# Pairing a helical minibinder with FlgC

A helical surface that mixes hydrocarbon with charge poses a double problem: a partner must cover the nonpolar side chains without stranding the charged ones among them. FlgC, a flagellar basal-body rod protein from Buchnera aphidicola, presented such a surface, with leucines, isoleucines and aromatic rings lying beside lysines and an arginine.

The target sequence: MNSLLDSFDIAASSLIAQSELKRINIKNLAYSESLIKKNNGSYEPYTPETAIVKFLPINKNEKNIGGIYIEKIIQKKKPINFIYQPNNVLANKKGYIPNNNTTPLNETIKNIDISLQYKMSVEILKTIKNLILKTLSLYEN

The starting binder, a 74-residue minibinder: SRIKKRLKEAMKSLIGVIDVLIDADDEFDDDDEDDESAEEEEEFIEAGFIVGRKSLEIIIKLFEKLEKEKKEEE

The two are predicted to dock like this:
């Protein structure tokens, strides 16, 4: 019974984490190539949110099966890279524009990983459901 | 038996919560086009797990009571 509760808690932590990761990924993708207009009229790149994620195996011998949890969420300002685009209307006098180094490809790869971890958590819940269904069938009325 | 009835009710409640959580992926795809919708889905999932965990705790407690009653009848 304690292992059943532990399994449920792993699935809960993982699904909550994956929902939060999806929110972060959606926001980072929406702004990945955007410059944010400041009140003074200048532009800066969007600072992406970053989640610190840990893997939580269901048991130590089955390292391919388990969940994830978010240790913390940060929005760390990174040094702004400048790329040379002299024909860009937003380029400075030297021909440079600011860049946040976030790419849609990297965010798409994160989406695939989130989906895989979600499926693993669903399998844990299905196992718990099947166990409860079998137990329920043993109890008449 | 009052304990068996409560046990069946708690198990049915847990099954229902698990079904909702398993189906949450469809709700993400249908309505998740912005940050606010994703936050609402996260809150929904958290509430579901709180209810589900409590239901599971009740199930465990009721099983312990049922086992204790069997031993006292001996």
């Amino acid at each position: 019974m304690n292992s059943l509760l532990d399994s449920f808690d792993i699935a809960a932590s993982s699904l909550i984490a994956q929902s939060e990761l999806k929110r972060i990924n959606i926001k980072n993708l929406a702004y990945s190539e955007s410059l944010i207009k400041k009140n003074n009229g200048s532009y800066e790149p969007y600072t992406p949110e970053t989640a610190i994620v840990k893997f939580l195996p269901i048991n130590k011998n089955e390292k391919n099966i388990g969940g994830i949890y978010i240790e913390k969420i940060i929005q760390k300002k990174k040094p702004i890279n400048f790329i040379y685009q002299p024909n860009n209307v937003l380029a400075n006098k030297k021909g440079y524009i600011p860049n946040n180094n976030t790419t849609p490809l990297n965010e798409t790869i994160k989406n695939i990983d989130i989906s895989l971890q979600y499926k693993m958590s669903v399998e844990i819940l299905k196992t718990i459901k099947n166990l409860i269904l079998k137990t329920l069938s043993l109890y008449e009325n | 038996s009052r304990i068996k009835k409560r046990l069946k009710e708690a198990m049915k409640s847990l099954i229902g919560v698990i079904d909702v959580l398993i189906d949450a992926d469809d709700e993400f795809d249908d309505d998740d086009e912005d940050d606010e919708s994703a936050e609402e889905e996260e809150e929904f999932i958290e509430a579901g797990f709180i209810v589900g965990r409590k239901s599971l705790e009740i199930i465990i407690k009721l099983f312990e009571k049922l086992e204790k009653e069997k031993k006292e009848e001996e």

The binder's first helix lay along the target from Y118 to Y139, while its second ran mainly along the stretch from M1 to R23. Every structure and outcome described here was computed, with designs judged at their predicted interfaces, and none was measured. All substitutions were in the binder, and the residues they are said to touch belong to the target.

## The polar rim and the L125 patch

The first mutant combined D25E and D35E. Binder D25 had rested on target Y118, and D35 had formed a salt bridge with R23. The predicted consequence was stronger binding, and this became the best design so far. E25 reached K119 and V122 as well as Y118, while E35 kept the bridge and added K27. An extra methylene probably helped one or both acids reach this basic rim.

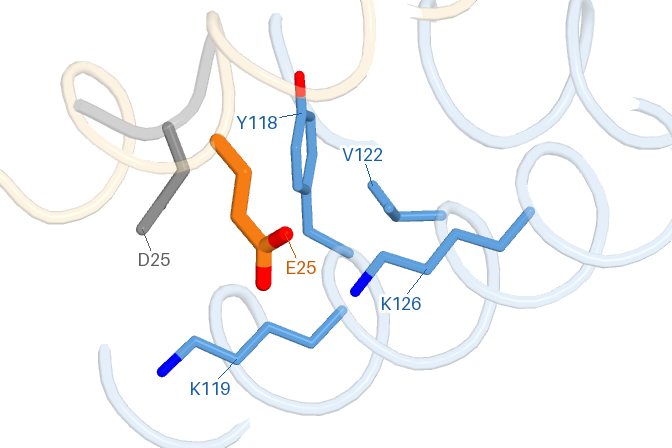
D25E beside target Y118, K119, V122 and K126, with the old side chain gray, the new one orange and the target's residues blue. Dashes in these pictures mark polar contacts in a single prediction; some don't hold up in repeat predictions, and the text doesn't count them.

I18Y was paired with L66F. Binder I18 had lain against L125, I128 and K129, and L66 against Y139. When assessed, the mutant fell far below the best design so far in predicted binding. Y18 additionally touched F8 and I132, but F66 found no lasting partner. Burial of the tyrosine hydroxyl, or the loss at Y139, may have been responsible.

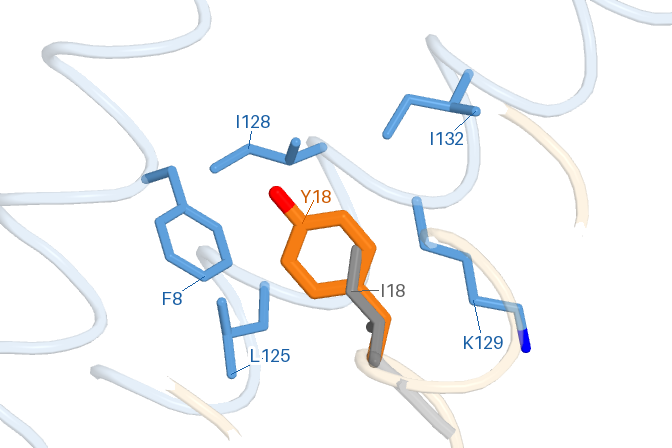
I18Y among target F8, L125, I128, K129 and I132.

D29E, E35W and E39D altered binder acids that had bridged to K119, engaged R23 and K27, and leaned on R23, respectively. Together they seemed to leave predicted affinity intact and were not retained. E29 hydrogen-bonded to S115, W35 lay on I26, K27 and Y31, and D39 took over the bridge to R23. The rim apparently accepted alternative arrangements.

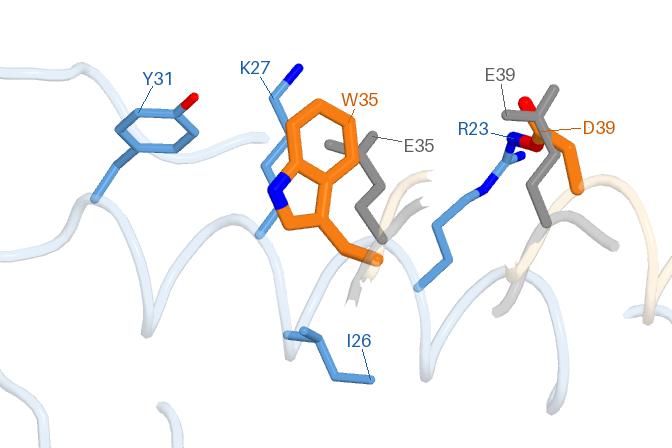
E35W and E39D near target R23, I26, K27 and Y31.

I18L, A24Q and A38L came together. Binder I18 sat on L125, I128 and K129, A24 grazed Y118, and A38 touched R23. The computed consequence was stronger binding, making this the best design so far. L18 added F8, and L38 spread across K22, R23 and I26, although E35 lost its salt bridge. Q24 remained marginal, so better nonpolar coverage by the leucines was the likelier explanation.

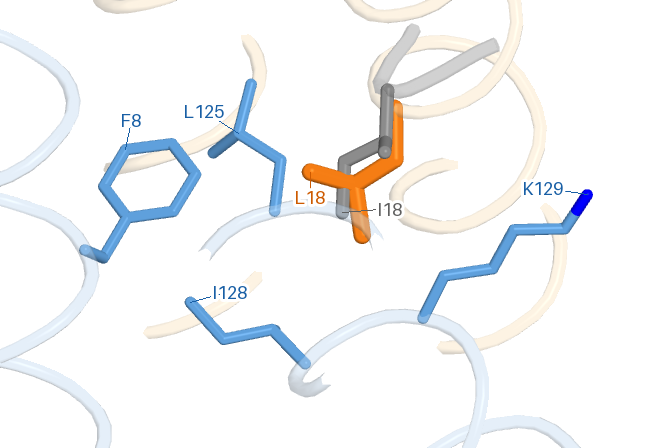
I18L against target F8, L125, I128 and K129.

In the mutant with I15W and E39D, binder I15 had contacted I132 and L133, while E39 only brushed R23. It was predicted to bind far less well than the best design so far. W15 added K129 and D39 bridged to R23, but binder L7 and K8 lost their packing on Y139. Since D39 had been tolerated earlier, the bulky indole was the stronger suspect, perhaps displacing the helix.

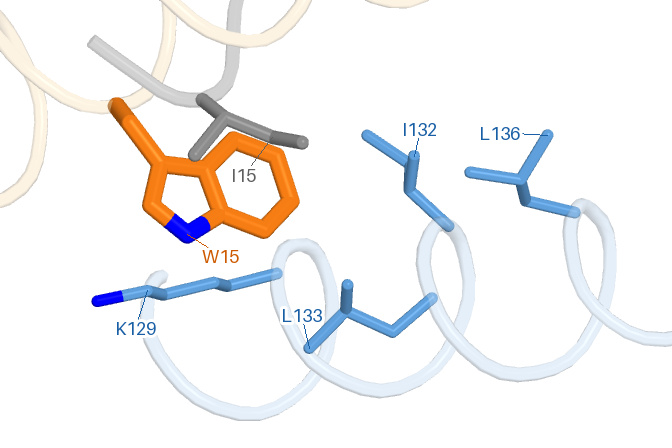
I15W beside target K129, I132, L133 and L136.

E35V and E42N removed two binder charges. E35 had touched R23, and E42 had bridged to R23 while resting on S19 and the similarly charged E20. The pair seemed to leave modelled affinity unchanged and was set aside. V35 touched K27, and N42 hydrogen-bonded to S19. Relief of repulsion may have offset the lost salt bridge.

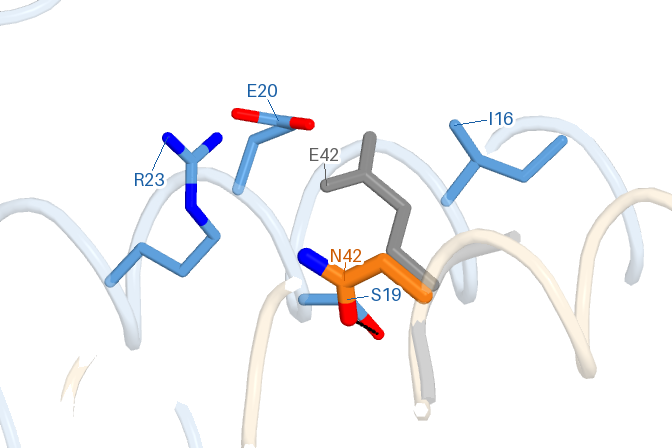
E42N near target I16, S19, E20 and R23.

## Around Y118 and F8

F28Y, E39W and F49L were made together. Binder F28 had nestled among Q18, S19, K22, I114 and Y118; E39 had brushed R23; and F49 had covered F8, A11, A12, L15 and L125. The predicted consequence was weaker binding, and the mutant was dropped. Y28 packed only on K22 and Y118, with a backbone hydrogen bond to K22. W39 lay on R23, and L49 on A12, L15 and I16. The hydroxyl may have unseated the ring at 28, though no substitution was isolated.

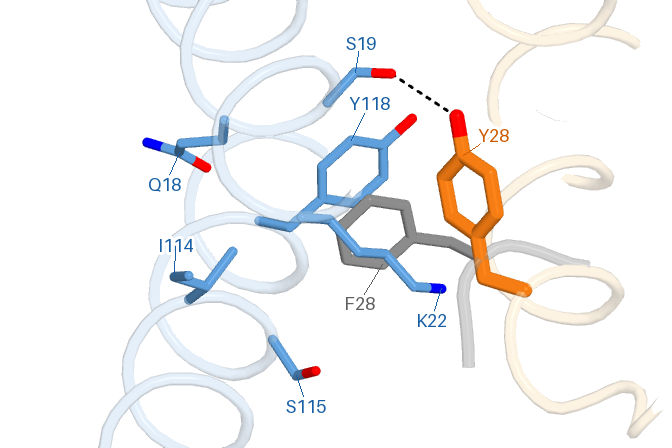
F28Y with target Q18, S19, K22, I114, S115 and Y118.

K4R accompanied E25H. Binder K4 had rested on Y139, and E25 on Y118, K119 and V122. In the predictions, this mutant underperformed the best design so far. R4 kept its partner, whereas H25 hydrogen-bonded to Y118 but left K119, and binder F28 slipped off Q18 and S19. A neutral ring probably suited this lysine-flanked position less well than a flexible acid.

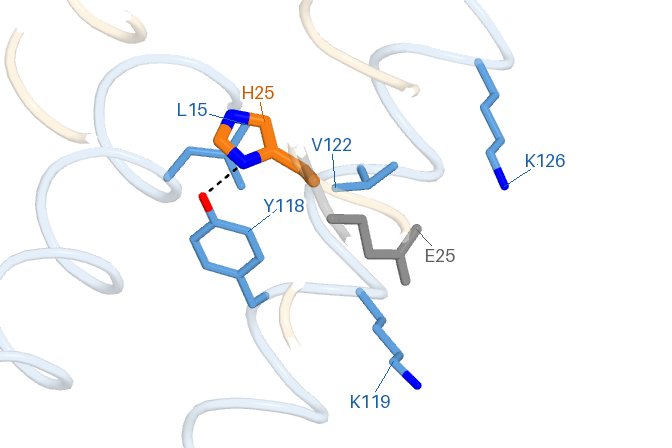
E25H near target L15, Y118, K119, V122 and K126.

K12I and F28V replaced a binder lysine that touched L136 and paired with E140, and the ring lodged between K22 and Y118. They seemed to diminish predicted affinity and were discarded. I12 scarcely reached L136, and V28 only skimmed K22. Both side chains were apparently too short, and isoleucine could not replace the charge.

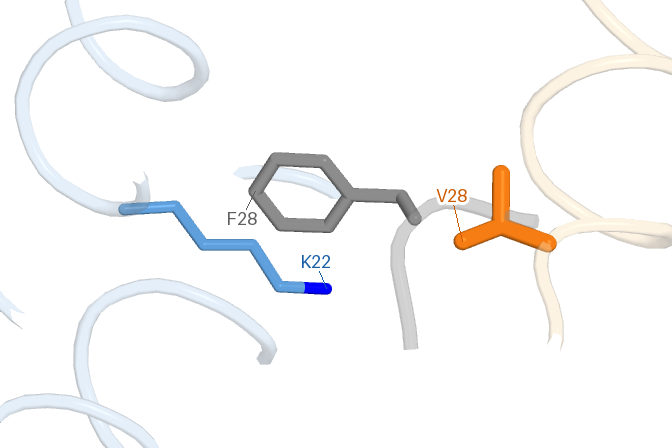
F28V near target K22, with the old binder laid onto the new pose.

E33R was combined with L56A. Binder E33, in the loop, had grazed I26, while L56 had packed against L4, L5 and F8. The computed consequence was preserved binding, and the best design so far stayed. R33 remained peripheral, and A56 barely reached L4 and L5. New contacts elsewhere, including a bridge from binder E25 to K126, may have compensated.

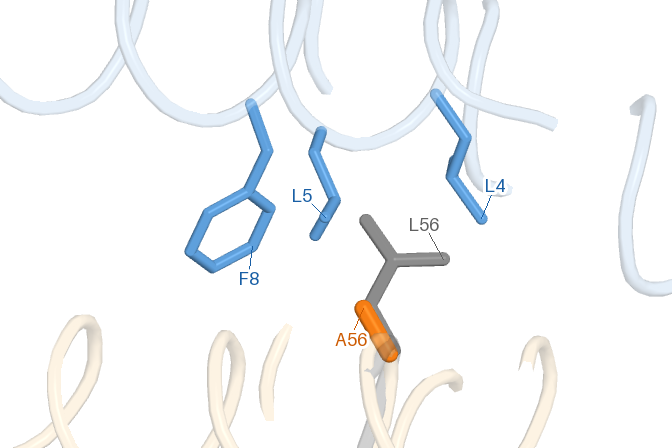
L56A facing target L4, L5 and F8.

D29Q was joined by F49L. Binder D29 had hydrogen-bonded to S115 and bridged to K119, and F49 had filled the patch around F8 and L15. On assessment, the mutant was predicted to outperform the best design so far, and replaced it. Q29 gave up the bridge but packed on S115, bonding to both its side chain and backbone. L49 touched F8, A12, L15 and I16. The amide's reach offered a plausible explanation; L49, previously part of a weaker combination, could not be credited separately.

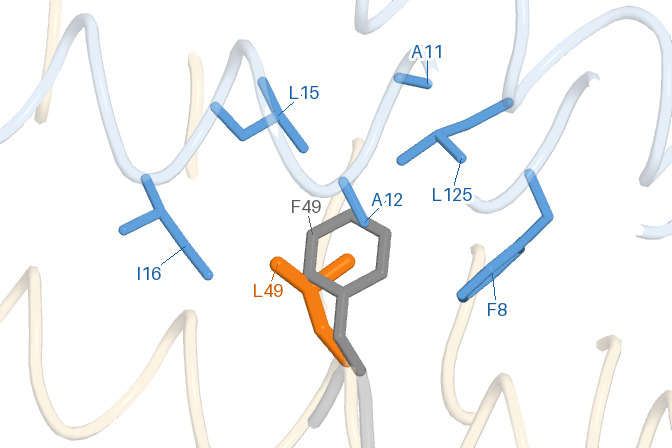
F49L among target F8, A11, A12, L15, I16 and L125.

## The L136 patch and the K22 flank

K8L and M11V changed the start of the binder's first helix. K8 had lain on L136 and Y139, hydrogen-bonding to the latter's backbone, and M11 had spanned I132, T135 and L136. The substitutions seemed to lower predicted affinity and were not kept. L8 retained only L136 and V11 only I132, while binder K4 and L7 stopped packing on Y139. This patch probably needed longer side chains.

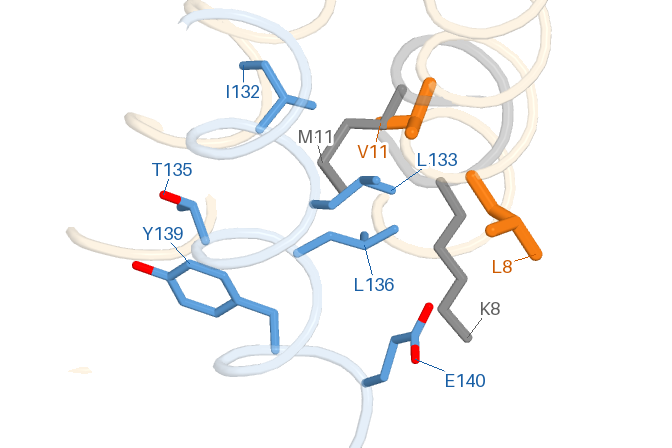
M11V and K8L beside target I132, L133, T135, L136, Y139 and E140.

K4R returned with L38F. Binder K4 had touched Y139, and L38 had covered K22, R23 and I26. The predicted consequence was unchanged binding, so neither was adopted. R4 stayed on Y139, and F38 added S19. Leucine apparently covered enough already. The tolerance of R4 also pointed to E25H as the cause of the earlier decline.

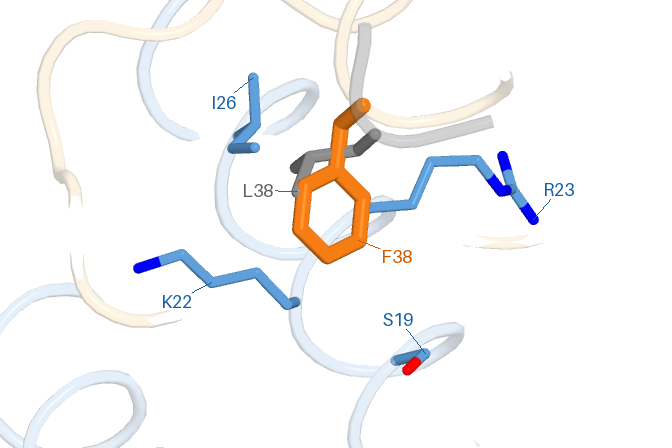
L38F against target S19, K22, R23 and I26.

M11F, F28M and D31P formed one mutant. Binder M11 had spanned I132, T135 and L136, F28 had occupied its niche by Y118, and loop residue D31 had brushed K22 and N111. Computed binding fell short of the best design so far. F11 kept methionine's partners, but M28 held only S19 and Y118, and P31 made no persistent contact. Binder K12 also lost its bridge to E140. The emptier niche at 28 was one plausible cause.

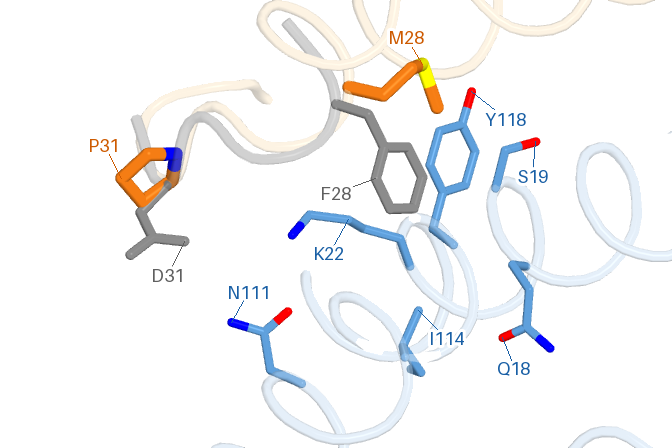
F28M and D31P near target Q18, S19, K22, N111, I114 and Y118.

M11W and F28R again replaced the binder methionine on I132, T135 and L136 and the ring beside Y118. They seemed to reduce modelled affinity and were left behind. W11 traded T135 for L133, and binder L7 and K8 lost their packing on Y139. R28 hydrogen-bonded to the Q18 backbone and touched K22 and Y118, but not I114. Crowding at 11, or a positive charge beside K22, could have explained the result.

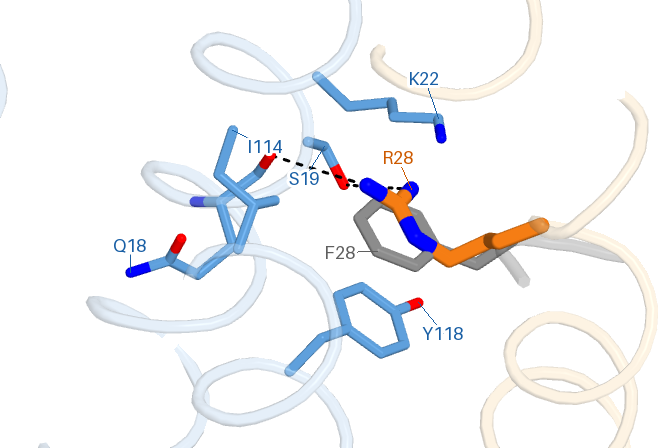
F28R with target Q18, S19, K22, I114 and Y118.

## The central seam and its edges

L21V, E25W and L38T were introduced together. Binder L21 had rested on L125; E25 on Y118, K119 and V122; and L38 on K22, R23 and I26. The expected consequence was weaker binding, and none was carried forward. V21 made only glancing contacts, and T38 lost K22. W25 shifted from V122 to S115, where binder Q29 lost its hydrogen bonds. Thinner packing and an intruding indole may both have contributed.

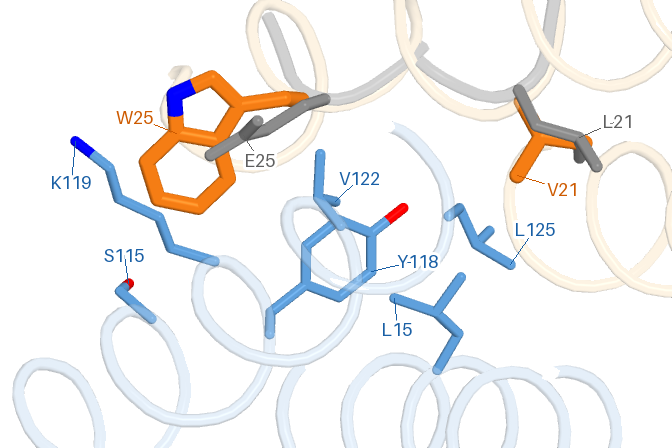
E25W and L21V near target L15, S115, Y118, K119, V122 and L125.

I45D was paired with the reversion L49F. Binder I45 had lightly touched L15, S19 and Y118, and L49 had packed on F8, A12, L15 and I16. The mutant trailed the best design so far in predicted binding. D45 hydrogen-bonded to S19 and Y118, while F49 exchanged L15 for D9. The new bonds may not have repaid the cost of stripping water from a carboxylate, though the restored ring could also have mattered.

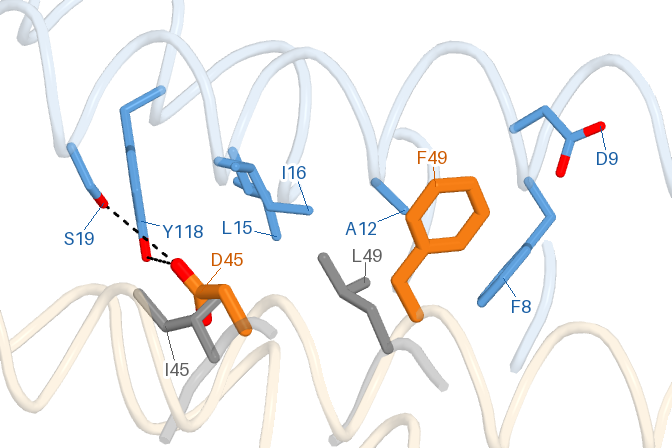
L49F and I45D among target F8, D9, A12, L15, I16, S19 and Y118.

I15V came with E42Q. Binder I15 had contacted K129, I132 and L133, while E42 had touched S19 and bridged to R23 close to E20. The pair seemed to leave predicted affinity intact and was not adopted. V15 kept the same partners. Q42 hydrogen-bonded to E20, and binder E35 bridged to R23, an exchange that probably balanced out.

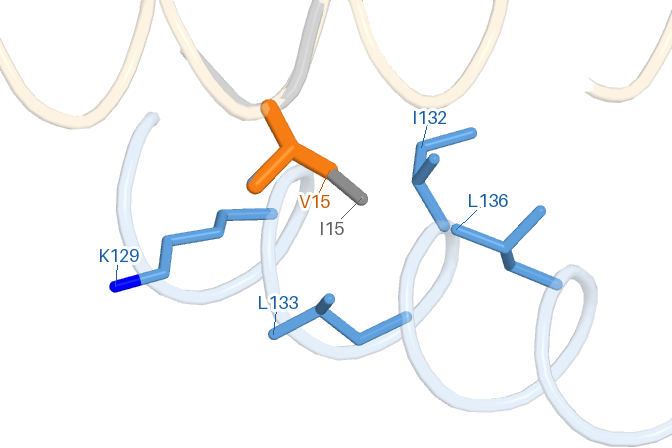
I15V beside target K129, I132, L133 and L136.

## The whole interface

The best design overall carried I18L, A24Q, D25E, D29Q, D35E, A38L and F49L. It was predicted to bind far better than the starting binder, with a confidently modelled interface.

Its sequence: SRIKKRLKEAMKSLIGVLDVLIDQEDEFQDDDEDEESLEEEEEFIEAGLIVGRKSLEIIIKLFEKLEKEKKEEE

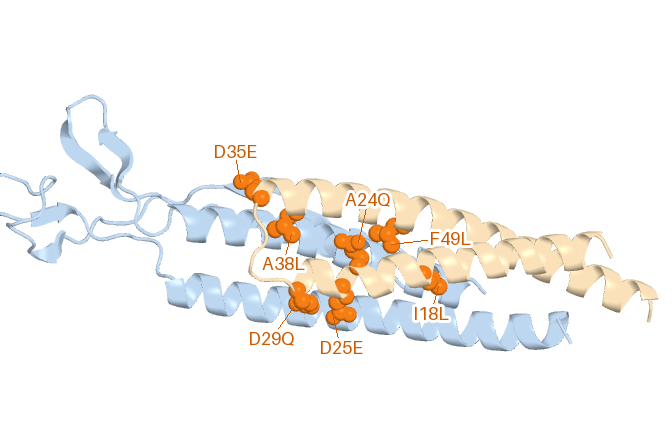
The final complex, with the target pale blue, the binder pale orange and side chains that differ from the start as orange spheres.

Because substitutions came in groups, the preferences at individual positions remained inferences. The predictions favored an aliphatic seam on the binder: flexible methionine at 11 against target I132, T135 and L136, isoleucine or valine at 15, and leucines at 18 and 21 over target L125. Leucine served at 49, facing target F8 and L15. Binder F28 suited the niche between target K22 and Y118, since every mutant replacing it fared worse, and position 38 accepted leucine or phenylalanine over target K22, R23 and I26.

At the margins, the predictions favored long polar side chains on the binder: lysines at 8 and 12 toward target Y139 and E140, glutamate at 25 near K119, and glutamine at 29 on S115. Binder positions 33, 35 and 42 tolerated changes of charge, and 56 tolerated alanine. The choices to avoid, on these predictions, were bulky rings at 11, 15, 18 and 25, shorter side chains at 8, 11, 12 and 21, and an acid at 45.